# Designing a minibinder for a Dyadobacter DUF4468 domain-containing protein

Target, the Dyadobacter DUF4468 domain-containing protein: MKRFLFSTTLIFSLHLFTPGFAQKPGLPYNRFTGEITQTKTVQTGQSRDKTFSAIKGWITKTYPNYREVVRAEDMSSGHFIIQDREPIVSERFKSFSYRVTIDVKDGNYTCTINNVKTLSPGSATYMSADMDFSNMGMYGQDIDDTSRQISITKNKKVLAKLYKKRRVLKSFLLDYNKSHNKMCLQFNMIQNGILEAVSGVSSLAAN

Starting binder: DRERIIYNVFKNPAYEKAAIRLLEKFKKEGNEDAAIALKKLKKGKSIRAKGLARAFVRKNWEEFLKVLKEVK

Folding the sequences together gives this model.
Amino acid sequence: MKRFLFSTTLIFSLHLFTPGFAQKPGLPYNRFTGEITQTKTVQTGQSRDKTFSAIKGWITKTYPNYREVVRAEDMSSGHFIIQDREPIVSERFKSFSYRVTIDVKDGNYTCTINNVKTLSPGSATYMSADMDFSNMGMYGQDIDDTSRQISITKNKKVLAKLYKKRRVLKSFLLDYNKSHNKMCLQFNMIQNGILEAVSGVSSLAAN
Amino acid sequence: DRERIIYNVFKNPAYEKAAIRLLEKFKKEGNEDAAIALKKLKKGKSIRAKGLARAFVRKNWEEFLKVLKEVK
């Protein structure tokens, strides 16, 4: 429920009718061909100004480096833009960056998370995250094809290469799945944090 | 059969040639994702290098088809 809520939200934002994915038994083969994006519109029943103040309070508490990450803040239009990054504990990914756009109106707000990019170890340049992550399903297919080739191969040298290839593919896919889950958790935490701040629900109101 | 062609980009010489030309074109136009993908492919056709090229073909499918007609 908890972790799948975040993943389901991410899928919902990208493409509602994308075929389902399996989190287990260890081969993620769900992937999205479009840009990673998550959008939620929440009905608040509150004035724009009250909602704006609640969201500003949440940003201030969540981002101690407020001045570095808040790229736009406009009370008259009800608009926030946050640009930030998070580390990933992964062999192939050092960090990811993202943009949060919040549009506040009387009675609702819309929060969009997009412009997701990754940074590889040893690279100075961020790359669009969908360049790497759109292939997760194809890596699963590569594993299946390799297993099929193993089952019909008699030459021991070729067979050894196929086993090595499959081990590398499985390790690669695991690393991608870990990094994808980290992104999903981050985006869910942001969306839920804003919602809780606006609704006055206990966890954020403790301050 | 879009996804089947993308999956097999590096198993068909015409598809591979078209994919590389697509990357070169977008690199010339200043696309950094294409530049990174092409750089990795020139170092070797690793799993990641091929995956990035396939992702780029998927994002730019119509242009890939145009390039594919030219290399055939």

Every structure and binding outcome here is a prediction from modeling, and none has been measured.

## Contacts from binder helices 1, 3 and 4

Problem: The baseline, or best design so far, is the starting binder. How does E3Y affect its predicted affinity?

Solution: There is no discernible effect. In binder helix 1, E3 only grazes target M138, while tyrosine lies against M138 and Q141 and hydrogen-bonds to Q141. These additions bring no clear benefit, so the baseline stays.

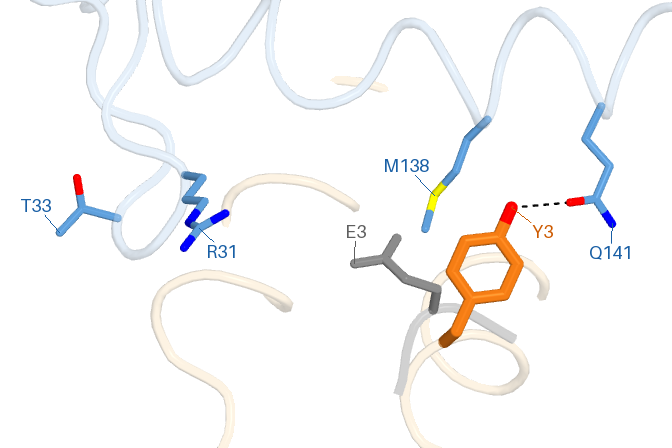
E3Y near target M138 and Q141, with the old side chain gray, the new one orange and target residues blue. Each close-up shows one of several predicted models, with close polar atoms joined by dashes; the text counts only contacts that most of the models share.

Problem: Is D33S/R58N predicted to be affinity-enhancing, affinity-reducing or neutral?

Solution: Affinity-reducing, and the candidate is dropped. Binder D33 in helix 3 hydrogen-bonds to target S128 and rests on M131, while binder R58 in helix 4 bonds to target S134. Shorter side chains may fall short of these partners, but the candidate's placement is too uncertain to tell.

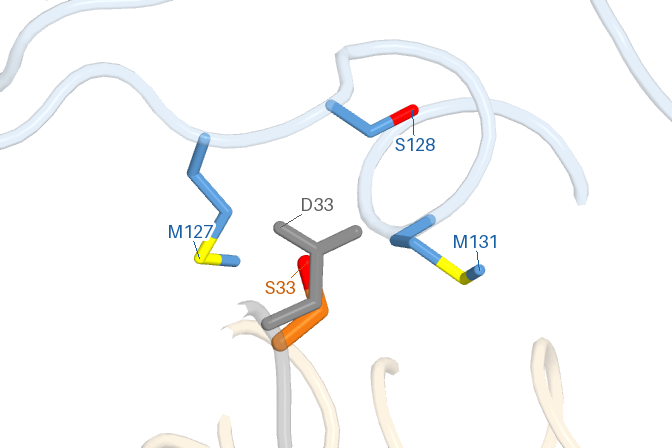
D33S beside target M127, S128 and M131.

Problem: Is the Y7R candidate a stronger binder in the model?

Solution: No, it binds about as well. Y7, in binder helix 1, contacts target M138, Q141 and D142 and hydrogen-bonds to D142 and D145. Arginine keeps only the packing on M138 and Q141, so those bonds seem dispensable here. The baseline keeps tyrosine.

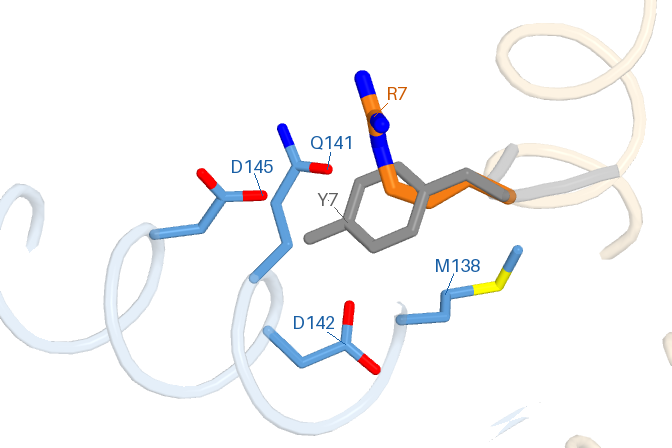
Y7R with target M138, Q141, D142 and D145.

Problem: Is E32I/R48W worth pursuing for binding?

Solution: No, it is predicted to bind worse. Binder E32 in helix 3 just brushes target T125, but R48 in helix 4 forms a salt bridge with target D132, hydrogen-bonds to S120 and leans on F172. Tryptophan cannot supply that positive charge, a plausible cause, though the substitutions come together and yield no reliable pose.

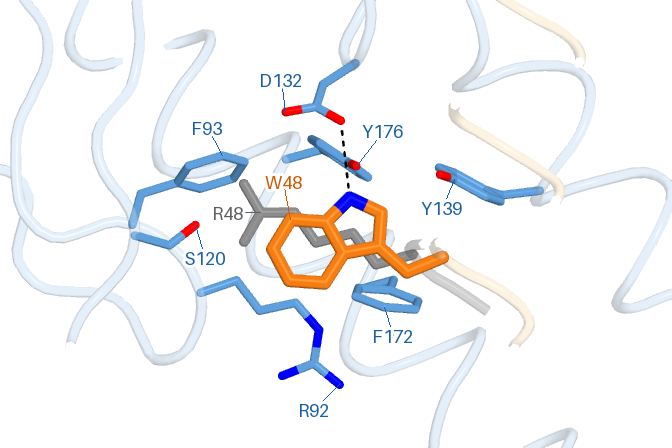
R48W among target F93, S120, D132 and F172.

Problem: Would L52I tighten or loosen the modeled grip on the target?

Solution: Neither, likely. Leucine in binder helix 4 sits against target M127, M131 and D132. Isoleucine gives up M131, while binder R48 picks up target R92 and F93 and binder D33 settles against target S128. The changes may offset each other, and leucine stays.

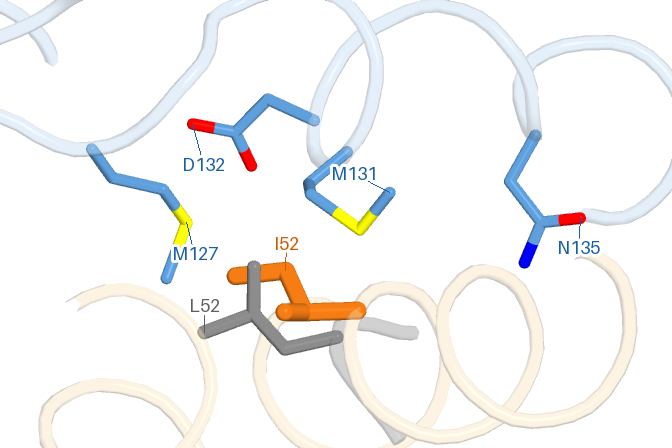
L52I facing target M127, M131 and D132.

Problem: What does I36V/R58L do to predicted affinity?

Solution: Affinity decreases, so the baseline stands. Binder I36 in helix 3 covers target T125 and M127, and valine offers less surface. Leucine at 58 cannot make arginine's hydrogen bond to target S134. Either could matter, but the model cannot place this candidate with confidence.

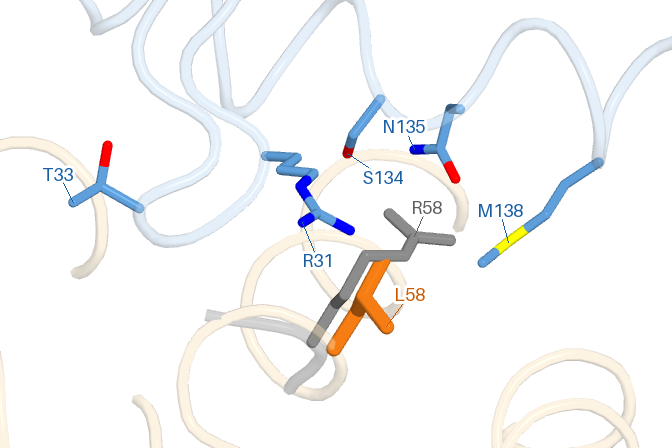
R58L near target S134, N135 and M138.

## The face of helices 3 and 4 toward target M131

Problem: How should R54Y/A55S be classified for predicted affinity?

Solution: Strongly affinity-enhancing, and it becomes the baseline. Y54 keeps arginine's packing on target M138 but loses the salt bridge to D142. S55 retains alanine's contact with target M131 and adds hydrogen bonds to the M131 backbone, S134 and N135. A small hydroxyl satisfying nearby polar groups is an attractive explanation, although neither substitution is tested alone.

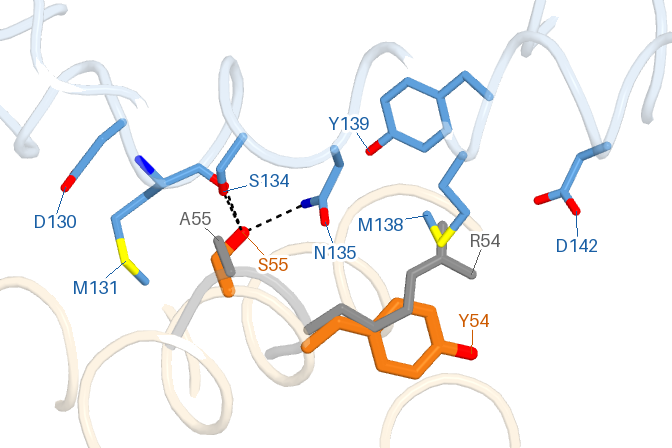
R54Y/A55S along target M131, S134, N135, M138 and D142.

Problem: Does A37L make a stronger binder in the model?

Solution: No, a much weaker one, and alanine stays. A37 in binder helix 3 has no lasting target contact, and leucine merely skims target M127 and M131. The binder shifts, and its R58 loses hydrogen bonds to target S134 and N135. The extra bulk probably disturbs how the helices sit.

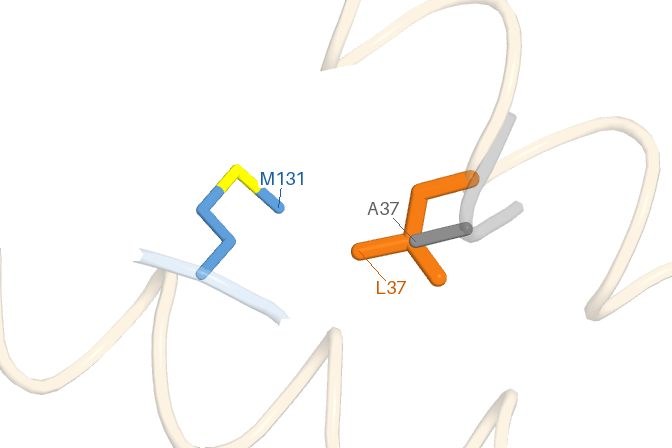
A37L beside target M131.

Problem: Is L52P/Y54R worth taking further?

Solution: No, its predicted binding is far worse. Binder L52 rests on target M127 and M131, and Y54 on M138; the candidate has no dependable pose to compare. Proline lacks a backbone NH and may break helix 4, making it the likelier culprit, though the return to arginine could contribute.

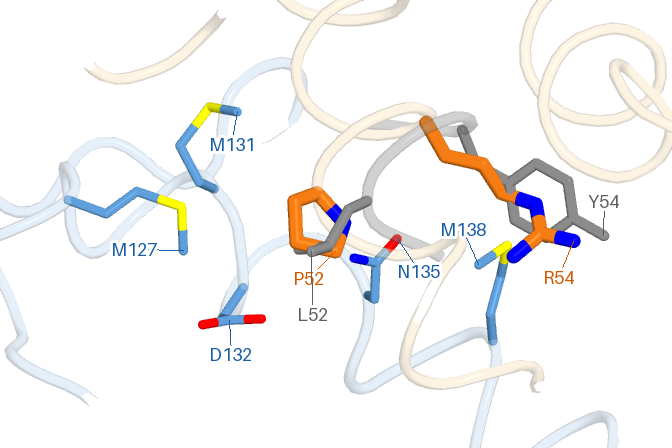
L52P/Y54R opposite target M127, M131 and M138.

## Helix 1 and the binder's loops

Problem: On the R54Y/A55S baseline, would Y7R tighten or loosen the predicted grip?

Solution: Tighten it, and the substitution is carried forward. Here Y7 touches only target M138, whereas arginine keeps that contact and adds a salt bridge to D142. The same substitution was neutral earlier, when binder R54 paired with D142. Removing R54 may have freed that carboxylate for a new partner.

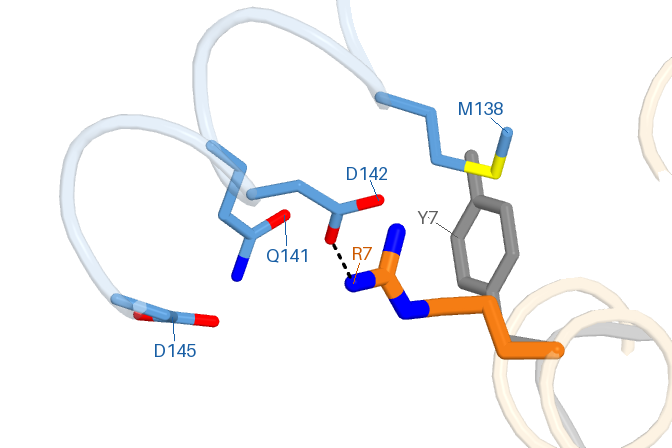
Y7R near target M138, D142 and D145.

Problem: What is the expected effect of N60H/K72L on affinity?

Solution: Affinity increases, making this candidate the baseline. Both positions lie in binder loops and make no sustained target contact before or after. Elsewhere, binder R48 and L52 gain target F93 and D132, respectively, while binder I47 loses target V168 and binder R58 loses its bond to target S134. These shifts do not clearly explain the gain.

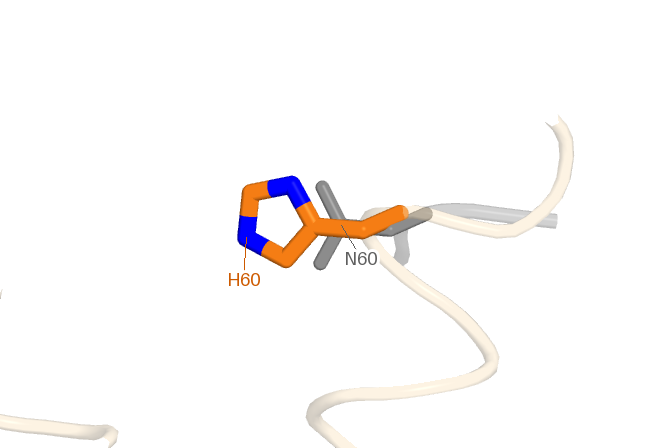
N60H, with no target residue close enough to be drawn.

## The target surface from S128 to M138

Problem: Does the model class S55H/R58L as enhancing, reducing or neutral for affinity?

Solution: Strongly affinity-reducing, so it is set aside. H55 contacts target D130, M131 and S134 and hydrogen-bonds to D130 and S134, but lacks serine's bonds to the M131 backbone and N135. L58 loses arginine's bond to target N135 and finds no stable partner. Histidine may be too large here, though the two effects cannot be separated.

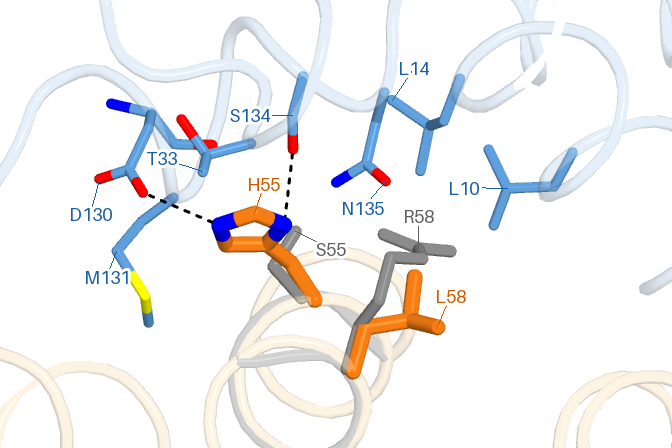
S55H/R58L near target D130, M131, S134 and N135, with the old binder laid onto the new pose.

Problem: Is D33E/S55A predicted to be a stronger binder?

Solution: No, it is far weaker, and the baseline holds. The longer E33 still bonds to the backbone of target S128 but no longer to its side chain. A55 stays against target M131 without any of serine's hydrogen bonds, and binder K59 loses its salt bridge to target D130. This fits a need for precisely placed polar groups, without isolating either substitution.

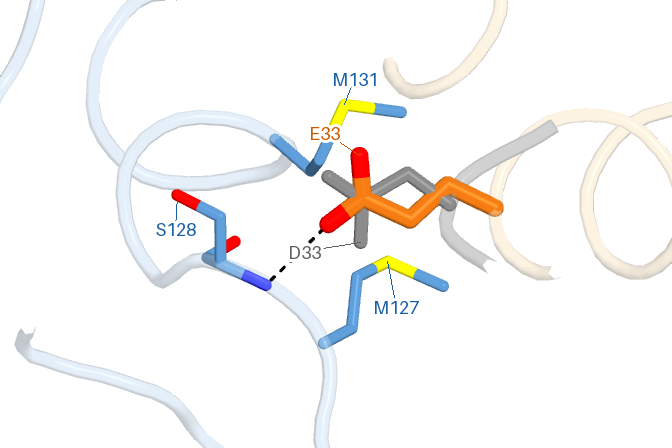
D33E beside target M127, S128 and M131.

Problem: Does E3R/K59Q merit pursuit for binding?

Solution: No, modeled binding is much worse. Binder position 3 goes from grazing target M138 to having no consistent contact. In helix 4, Q59 lies against target M131 but cannot replace lysine's salt bridge to D130. Losing that charge pair is the likelier cause, though E3R may share responsibility.

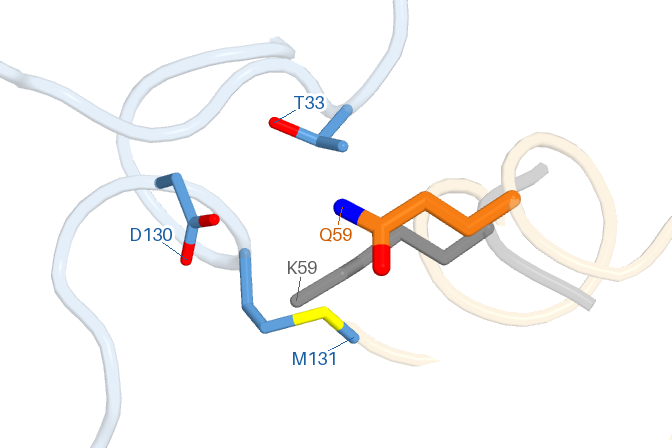
K59Q near target D130 and M131.

Problem: Would Y54I tighten or loosen the computed grip?

Solution: Probably neither, so tyrosine stays. Both side chains rest on target M138, and binder R7 adds contact with target Q141 and a salt bridge to D145 without clear benefit. Position 54 appears to accept a hydrophobic side chain with or without a ring.

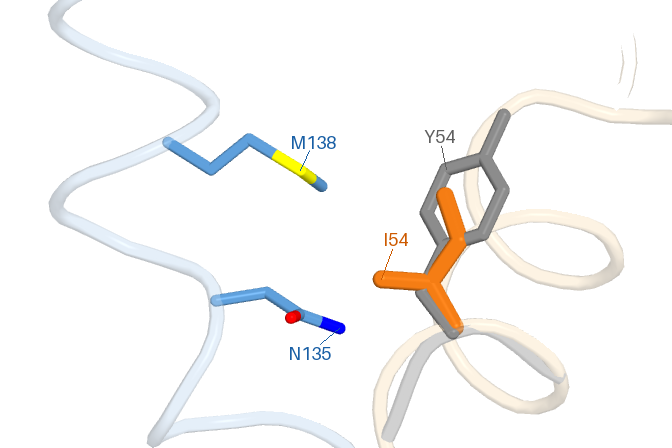
Y54I beside target N135 and M138.

## What the target wants from a binder

The best design carries Y7R/R54Y/A55S/N60H/K72L. It has a confidently modeled interface and is predicted to bind far better than the start.

Final binder: DRERIIRNVFKNPAYEKAAIRLLEKFKKEGNEDAAIALKKLKKGKSIRAKGLAYSFVRKHWEEFLKVLKEVL

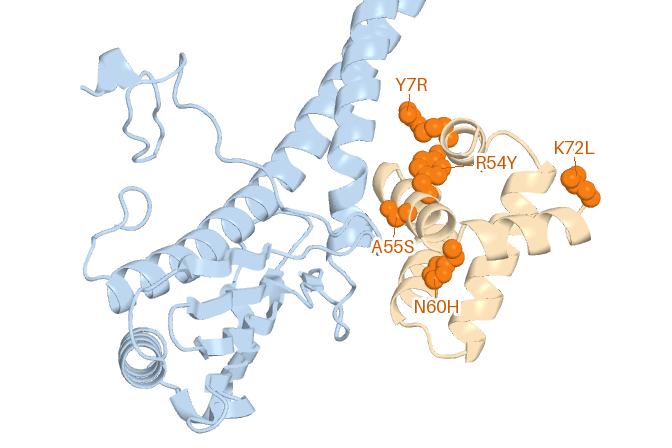
The final complex, with the target pale blue, the binder pale orange and side chains that differ from the start as orange spheres.

The predictions favor hydrophobic cover for the target's methionines: binder I36 and L52 on M127, L52 and F56 on M131, and tyrosine or isoleucine at 54 on M138. Binder I47, never varied, covers target Y139 and F172.

Among this packing, the favored design places small polar groups, with binder S55 bonding to target M131, S134 and N135, and binder D33 to target S128. The backbone of binder G51 and the side chain of R58 also bond to target N135. Positive side chains meet the target's aspartates: binder R48 with D132, K59 with D130 and, once R54 is replaced, R7 with D142. H60 and L72 help as a pair for unclear reasons.

The predictions argue against leucine's bulk at binder position 37. Less certainly, because the evidence comes from paired substitutions, they disfavor proline in helix 4, replacing D33 or S55, and removing the positive charge at 48, 58 or 59.